# Reshaping a nanobody against a Brevundimonas DUF3606 protein

The target was a DUF3606 domain-containing protein from Brevundimonas, possibly a single domain of it.

Target sequence: MNQALWVHTADRIMKRDWCIGTADAGVSPEQLERAWRDGETPEAFVTWFAQKYDLIRFDPNPYRPSKA

Starting nanobody, numbered sequentially rather than by an antibody scheme: EVQLVESGGGVVQPGGSLRLSCAASGFTFSSYIMSWVRQAPGKGPEWVSSILGISGKPLYADSVKGRFTISRDNSKNTLYLQMNSLRPEDTALYYCARDLGGGPSSGEEFLFDHSSQGTLVTVSS

In silico complex, binder last:
Amino acid sequence: MNQALWVHTADRIMKRDWCIGTADAGVSPEQLERAWRDGETPEAFVTWFAQKYDLIRFDPNPYRPSKA
Amino acid sequence: EVQLVESGGGVVQPGGSLRLSCAASGFTFSSYIMSWVRQAPGKGPEWVSSILGISGKPLYADSVKGRFTISRDNSKNTLYLQMNSLRPEDTALYYCARDLGGGPSSGEEFLFDHSSQGTLVTVSS
């Protein structure tokens, strides 16, 4: 995956799942480039970032009270 | 040129307060996560607090929650740490850092690419 597509994908995932873009969260271009260069998937990076900074995950259906 | 210059350290009695400032220049301040780190004499660095870019979401180490408040003023390119209810164990060199956070492969390490020189905070009766 080329770097531009990788960065765009990471931004889309973060917005979709965590309701904040990479730029607004403070994910620098250098951090994104390093994750891409290290062979991380966009999904793995975003999930790791969200866990590290304790972001609140977006639930697309918050009104499903009985899943057990 | 990335520059971080901290100020506000000093000597204070237990239970006292101090406010640290960190002036940033040479980069788009609002686009970076910023952190405060402290290093007590004879010990390794200890992460204290971080704050996200535009959202301003703060995070704290358990040892300082409820006593310290991180904030930023993106219009002034300045990071702050309000320290209340200070204890002797808070005595350390405090510095601010631009936090790159690493990645999943290096998730246990702090990855600060630039940091300030540090300002000494001494909490002593």
């Amino acid at each position: 995956m080329n770097q531009a597509l990788w960065v765009h994908t990471a931004d889309r995932i973060m917005k979709r799942d965590w309701c904040i873009g990479t730029a607004d969260a403070g994910v620098s271009p250098e951090q994104l480039e390093r994750a891409w260069r290290d062979g991380e998937t966009p999904e793995a990076f975003v999930t790791w970032f969200a866990q590290k900074y304790d972001l609140i995950r977006f639930d697309p259906n918050p009104y499903r009270p009985s899943k057990a | 040129e990335v520059q971080l210059v901290e100020s506000g350290g000093g000597v204070v009695q237990p239970g006292g307060s101090l406010r640290l400032s960190c002036a940033a220049s040479g980069f788009t301040f609002s686009s970076y996560i910023m952190s405060w780190v402290r290093q007590a004499p004879g010990k390794g660095p200890e992460w204290v607090s971080s704050i996200l870019g535009i959202s301003g979401k703060p995070l704290y180490a358990d040892s300082v929650k409820g006593r310290f408040t991180i904030s930023r003023d993106n219009s002034k390119n300045t990071l702050y740490l309000q320290m209340n209810s200070l204890r002797p164990e808070d005595t350390a060199l405090y510095y601010c850092a631009r936090d790159l956070g690493g990645g999943p492969s290096s998730g246990e390490e702090f990855l600060f690419d630039h940091s300030s020189q540090g300002t000494l905070v001494t909490v002593s009766s």

Every structure and binding outcome described here was predicted by computer, not measured.

## 1. Y32S and P104R

Carrying Y32S and P104R, the binder was predicted to hold the target about as firmly as the starting design did. Binder Y32 had rested against target S28 and hydrogen-bonded to E30, while binder P104 had sat against target E40, F45 and W48.

Serine lacks tyrosine's reach, and arginine replaced a compact ring with a long, charged chain. However, the variant could not be placed reliably on the target, so no contacts explained the even result. The starting design remained the current lead.

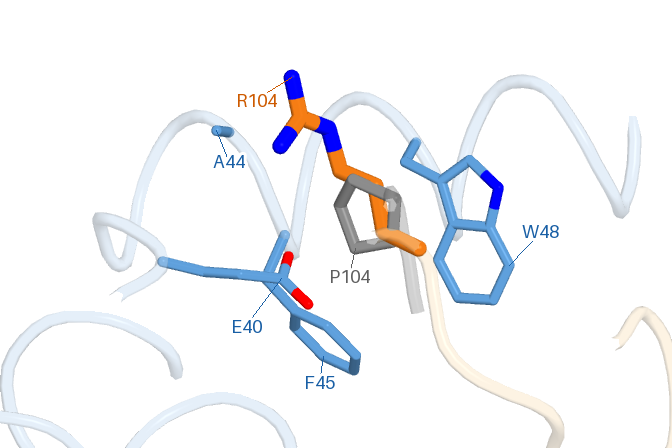
P104R is shown near target E40, A44, F45 and W48, with the old side chain in gray, the new one in orange and target residues in blue. In every panel, a dashed line is a polar contact in that particular model; some don't hold up in repeat predictions, and the text doesn't count them.

## 2. D99H and P104N

With D99H and P104N, predicted affinity went down. Binder D99 had only grazed target Y53, whereas P104 had lain against target E40 and the aromatic rings of F45 and W48.

No dependable binding geometry emerged. A polar asparagine may have suited that surface poorly, but the previous variant had also lost the proline without a net cost, and D99H could have contributed. Neither change was kept.

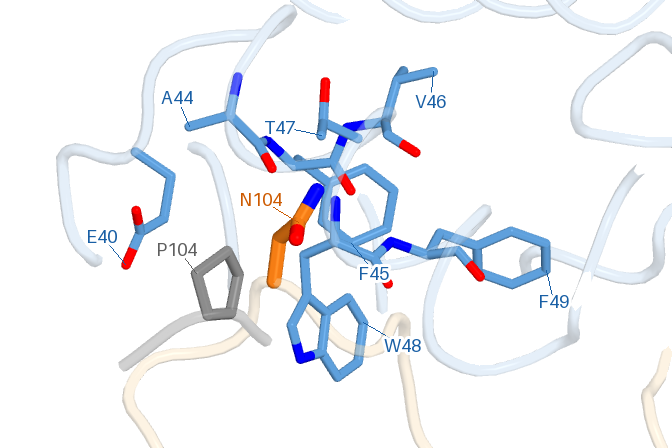
P104N is shown with the variant laid onto the earlier design's pose, near target E40, A44, F45, W48 and F49.

## 3. P58T and F112Y

The calculation for P58T with F112Y gave essentially unaltered binding. Neither binder position touched the target consistently, before or after. Elsewhere, binder F110 settled against target K52 without evident benefit. The changes were probably tolerated because they lay outside the contact surface, and they were not carried forward.

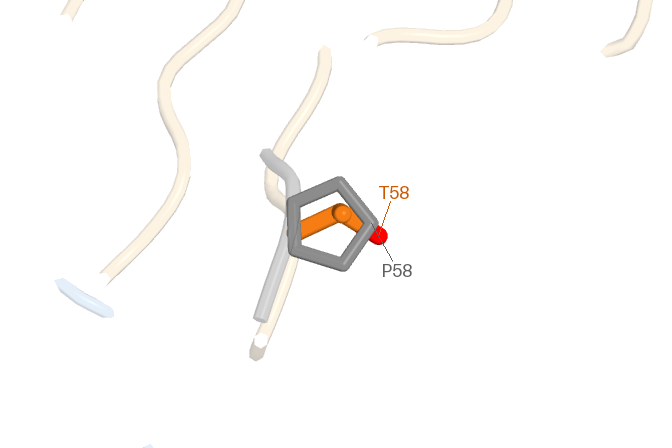
P58T is shown with no target residue close enough to be drawn.

## 4. S105R

The predicted effect of S105R on binding was neutral. Binder S105 had hydrogen-bonded to target E40 through both backbone and side chain. Arginine kept the backbone bond, lay along E40 in a salt bridge and reached the backbone of target D38.

The cost of ordering and desolvating a long, charged side chain may have cancelled those gains. The current lead kept its serine.

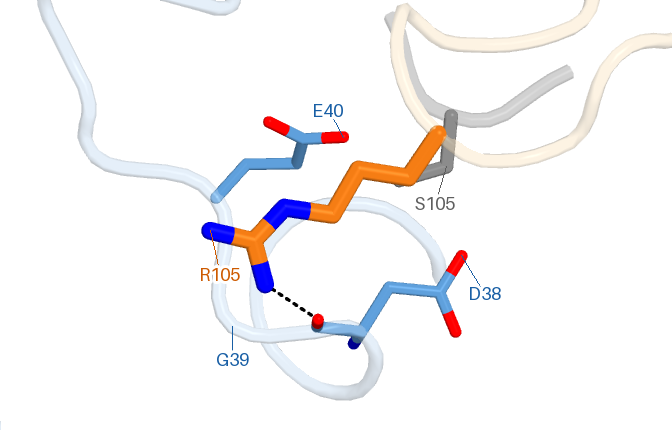
S105R is shown beside target D38, G39 and E40.

## 5. L52I

With L52I, the binder was expected to attach more firmly. Leucine had touched target Y53, and isoleucine reached both Y53 and F49, neighboring aromatics on a target helix. Moving the branch closer to the backbone plausibly gave a better fit with similar hydrophobicity.

The surroundings shifted too. Binder I33 traded packing against target G26 for a backbone hydrogen bond with it, and binder Y32 leaned onto target E30. Binder K57 gained a backbone bond to target Y53 and lost its bond to D54, while binder S55 lost its bond to target D24. This variant became the current lead.

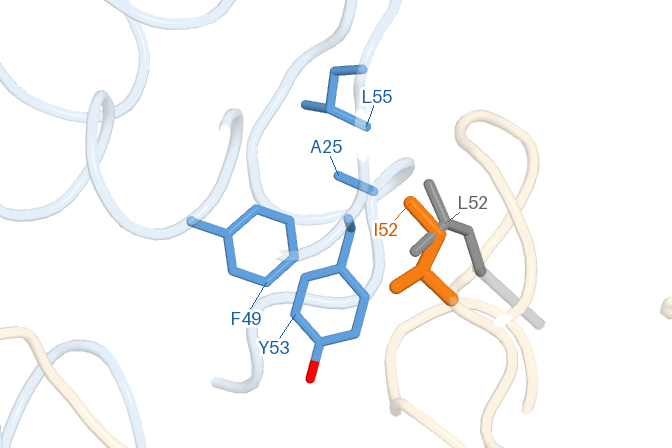
L52I is shown among target A25, F49, Y53 and L55.

## 6. I52N and P104S

Modelled affinity fell with I52N and P104S. Binder N52 still touched target Y53 and bonded to the backbone of A25, but gave up F49. Binder S104 hydrogen-bonded to target E40 and contacted A44 and W48, but no longer F45.

Backbone bonds from binder I33, G53 and I54 to target G26, A25 and D24 also disappeared. New polar contacts, including a salt bridge from binder K57 to target D54, apparently could not replace the lost packing and backbone pairing. Neither change could be blamed alone, and both were dropped.

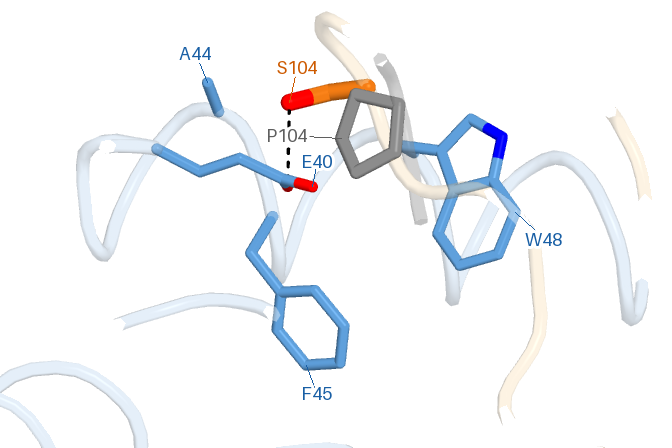
P104S is shown with target E40, A44, F45 and W48.

## 7. G101Y

Much weaker binding was computed for G101Y. Binder G101, in the long CDR3 loop, had hydrogen-bonded through its backbone to target R34. The tyrosine variant had no convincing placement on the target.

Glycine allows a close approach and backbone angles that other residues resist, so the ring may have crowded the interface or distorted the loop. The current lead was unchanged.

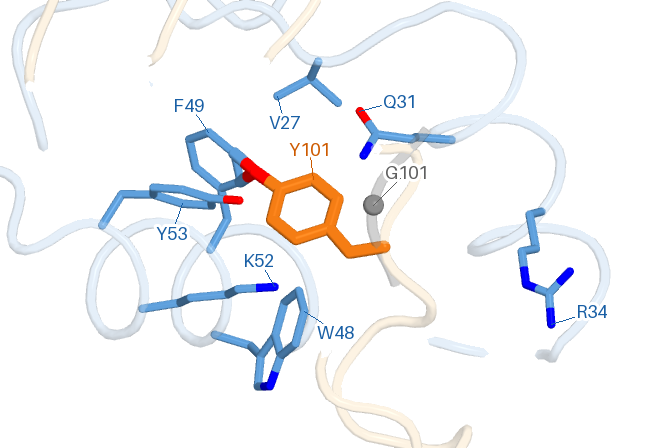
G101Y is shown near target Q31, R34, W48, F49 and Y53.

## 8. S31R and L100I

Together, S31R and L100I had a favorable predicted effect on binding. Binder S31 had merely brushed target A23 and G26 through S28, whereas arginine rested against A23 and P29. Binder I100 did what leucine had done, contacting target E30 and bonding through its backbone to R34.

Binder I33 also regained its packing against target G26, while binder K57 lost its backbone bond to target Y53. Arginine's reach was the more visible difference, but the changes were not tested separately. Both entered the current lead.

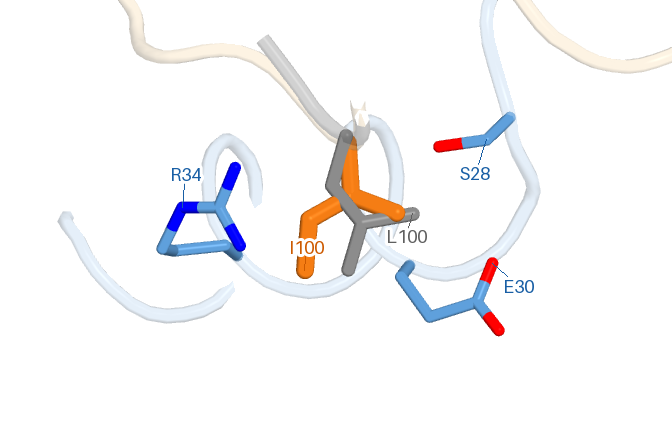
L100I is shown beside target S28, E30 and R34.

## 9. S105R

Carrying S105R, the updated binder was predicted to attach with about equal firmness. Arginine again kept the backbone bond to target E40 and replaced serine's side-chain hydrogen bond with packing and a salt bridge. The backbone of binder G101 switched partners from target R34 to Q31.

As in variant 4, pairing charges here seemed to offer no more than a small hydroxyl did, and serine stayed.

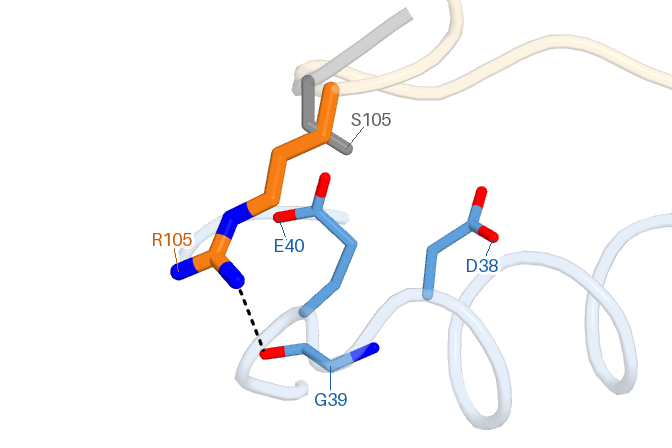
S105R is shown next to target D38, G39 and E40.

## 10. R31S and I52L

The reversions R31S and I52L lowered predicted affinity. Binder position 31 lost its packing against target A23 and P29 and only skimmed the surface. At binder position 52, both isomers touched target Y53 in this comparison, so the contacts did not distinguish them. Binder F110 picked up target K52.

The result suggested that R31, I52 or both were useful, since L100I alone did not match the current lead. Both reversions were discarded.

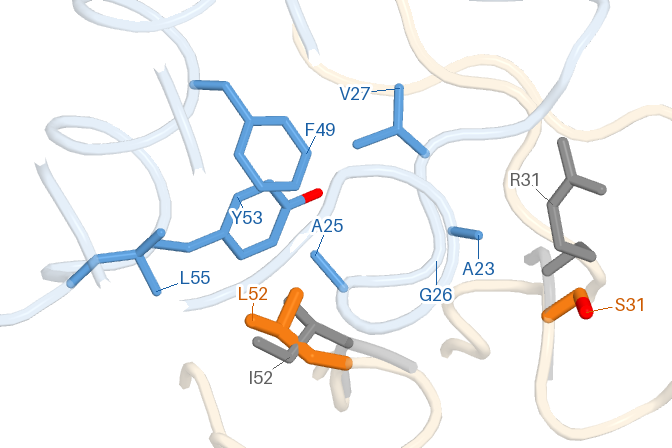
R31S and I52L are shown with target A23, A25, G26, F49 and Y53.

## 11. G53P

Tighter binding was computed for G53P. Binder G53, in CDR2, had made a backbone hydrogen bond with target A25. Proline, which has no backbone NH, lost that bond and instead nestled against A25 and G26.

Binder I54 gained packing against target I20 and A25, and binder K57 recovered its backbone bond to target Y53. In exchange, binder R31 left target P29 and binder Y32 let go of target E30. The ring may have stiffened the loop in a shape suited to this small nonpolar patch. The variant became the current lead.

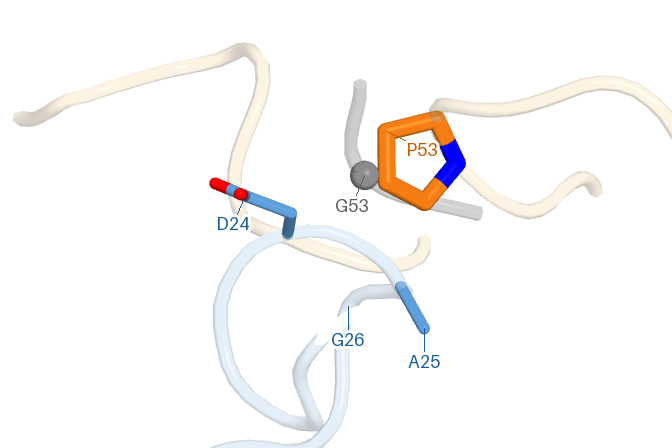
G53P is shown beside target D24, A25 and G26.

## 12. I33N and I52L

The predicted effect of I33N with I52L was strongly unfavorable. Binder I33 had contacted target G26, F49 and Y53, with binder I52 also against Y53. The variant gave no trustworthy pose from which to read new contacts.

Burying a polar amide against aromatic rings was a plausible cause, although leucine at 52 had already compared poorly with isoleucine and may have shared the blame. Neither change was kept.

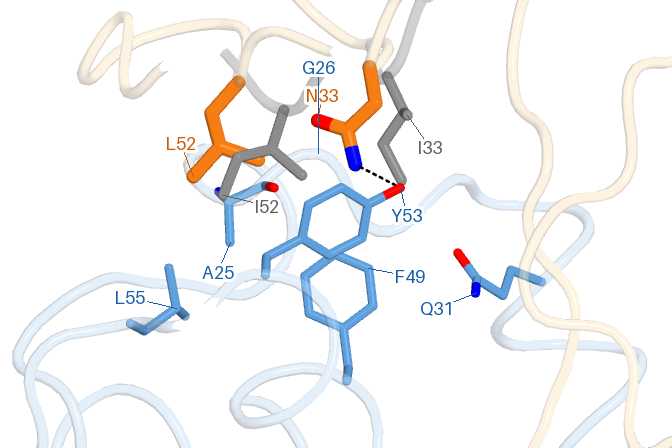
I33N and I52L are shown among target A25, G26, Q31, F49 and Y53.

## 13. G101Y

When G101Y was made in the newer lead, predicted affinity dropped sharply. The binder glycine had again been bonded through its backbone to target R34, and the variant again could not be positioned with confidence. The same result in two backgrounds pointed to a local need for glycine's size or flexibility, and G101 stayed.

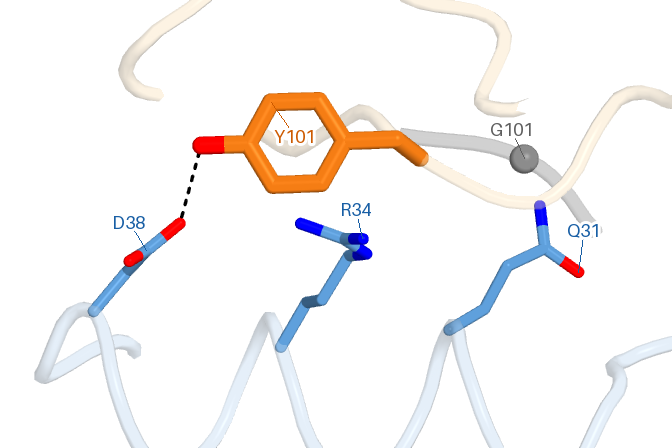
G101Y is shown near target Q31, R34 and D38.

## 14. I33V and F110N

With I33V and F110N, the binder was modelled as attaching more firmly. The shorter V33 kept contact with target F49 but gave up G26 and Y53. Binder position 110 only grazed target K52, whether as phenylalanine or asparagine.

Binder I52 regained target F49, and binder Y32 recovered its packing and hydrogen bond with target E30. Backbone bonds from binder G101 to target R34 and from binder G102 to target Q31 were lost. Valine may have let its neighbors settle while keeping the site nonpolar, but a contribution from F110N could not be excluded. Both changes joined the current lead.

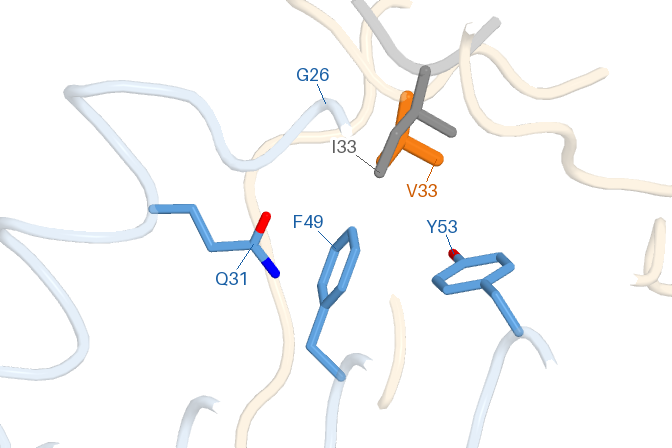
I33V is shown with target G26, Q31, F49 and Y53.

## 15. G101F and G103W

The calculation for G101F with G103W gave far weaker binding. The backbone of binder G101 had been bonded to target Q31, and binder G103 had lightly touched target E40, F45 and W48. No reliable complex was obtained for the variant.

The result echoed G101Y and suggested little room for large rings along this loop, though the effect of G103W alone remained unknown. Both glycines were retained.

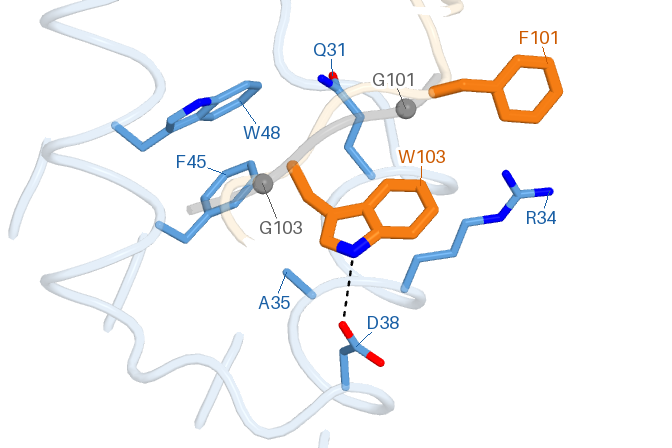
G101F and G103W are shown near target Q31, R34, D38, F45 and W48.

## 16. R31Y

R31Y had essentially no predicted effect on binding. In the current lead, binder R31 lay against target A23 and formed a salt bridge with D24. Tyrosine kept the A23 contact without the bridge, and binder K57 gained packing against target Y53.

Reaching A23 may therefore have mattered more than carrying a charge. The change was not adopted.

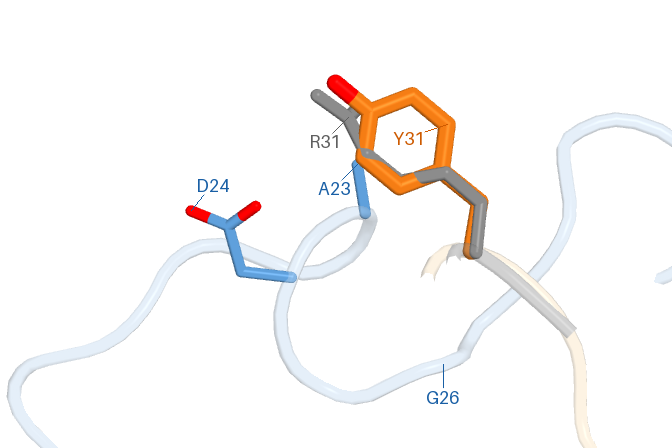
R31Y is shown beside target A23, D24 and G26.

## The final design and what the target favored

The best design was variant 14, which carried S31R, I33V, L52I, G53P, L100I and F110N. Its predicted binding was far better than the starting design's, and its interface was modelled with confidence.

Final sequence: EVQLVESGGGVVQPGGSLRLSCAASGFTFSRYVMSWVRQAPGKGPEWVSSIIPISGKPLYADSVKGRFTISRDNSKNTLYLQMNSLRPEDTALYYCARDIGGGPSSGEENLFDHSSQGTLVTVSS

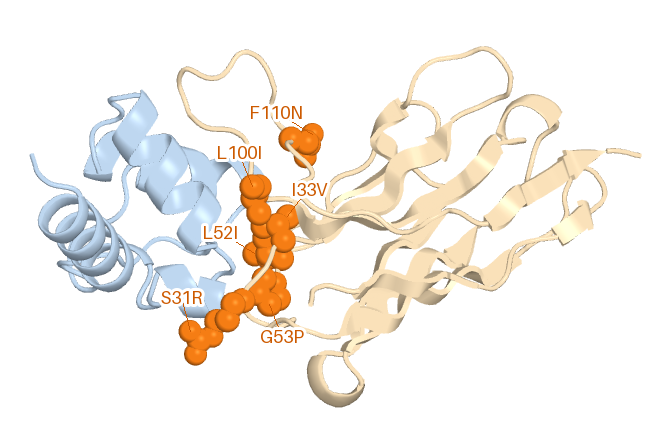
The whole final complex is shown with the target in pale blue, the binder in pale orange and side chains that differ from the start as orange spheres.

The predictions favored branched, nonpolar side chains against target F49 and Y53, supplied by binder V33 and I52. Nearby, they favored a rigid P53 and a hydrophobic I54 in the binder, covering target I20, A25 and G26. Binder position 31 appeared to need enough length to reach target A23, with arginine and tyrosine serving about equally.

In CDR3, the preferred design kept glycine at 101, a compact P104 against target F45 and W48, and S105 hydrogen-bonded to target E40. Other polar contacts tied binder Y32 and R98 to target E30, and binder E109 to target K52, though none of those was tested alone.

The predictions argued most strongly against aromatic residues at binder position 101. They also disfavored the paired changes that put asparagine at 33 or 52, or small polar residues at 104, next to the target's aromatic rings. An added salt bridge at 105 brought no predicted gain, so close nonpolar fit appeared to count for more than extra charge.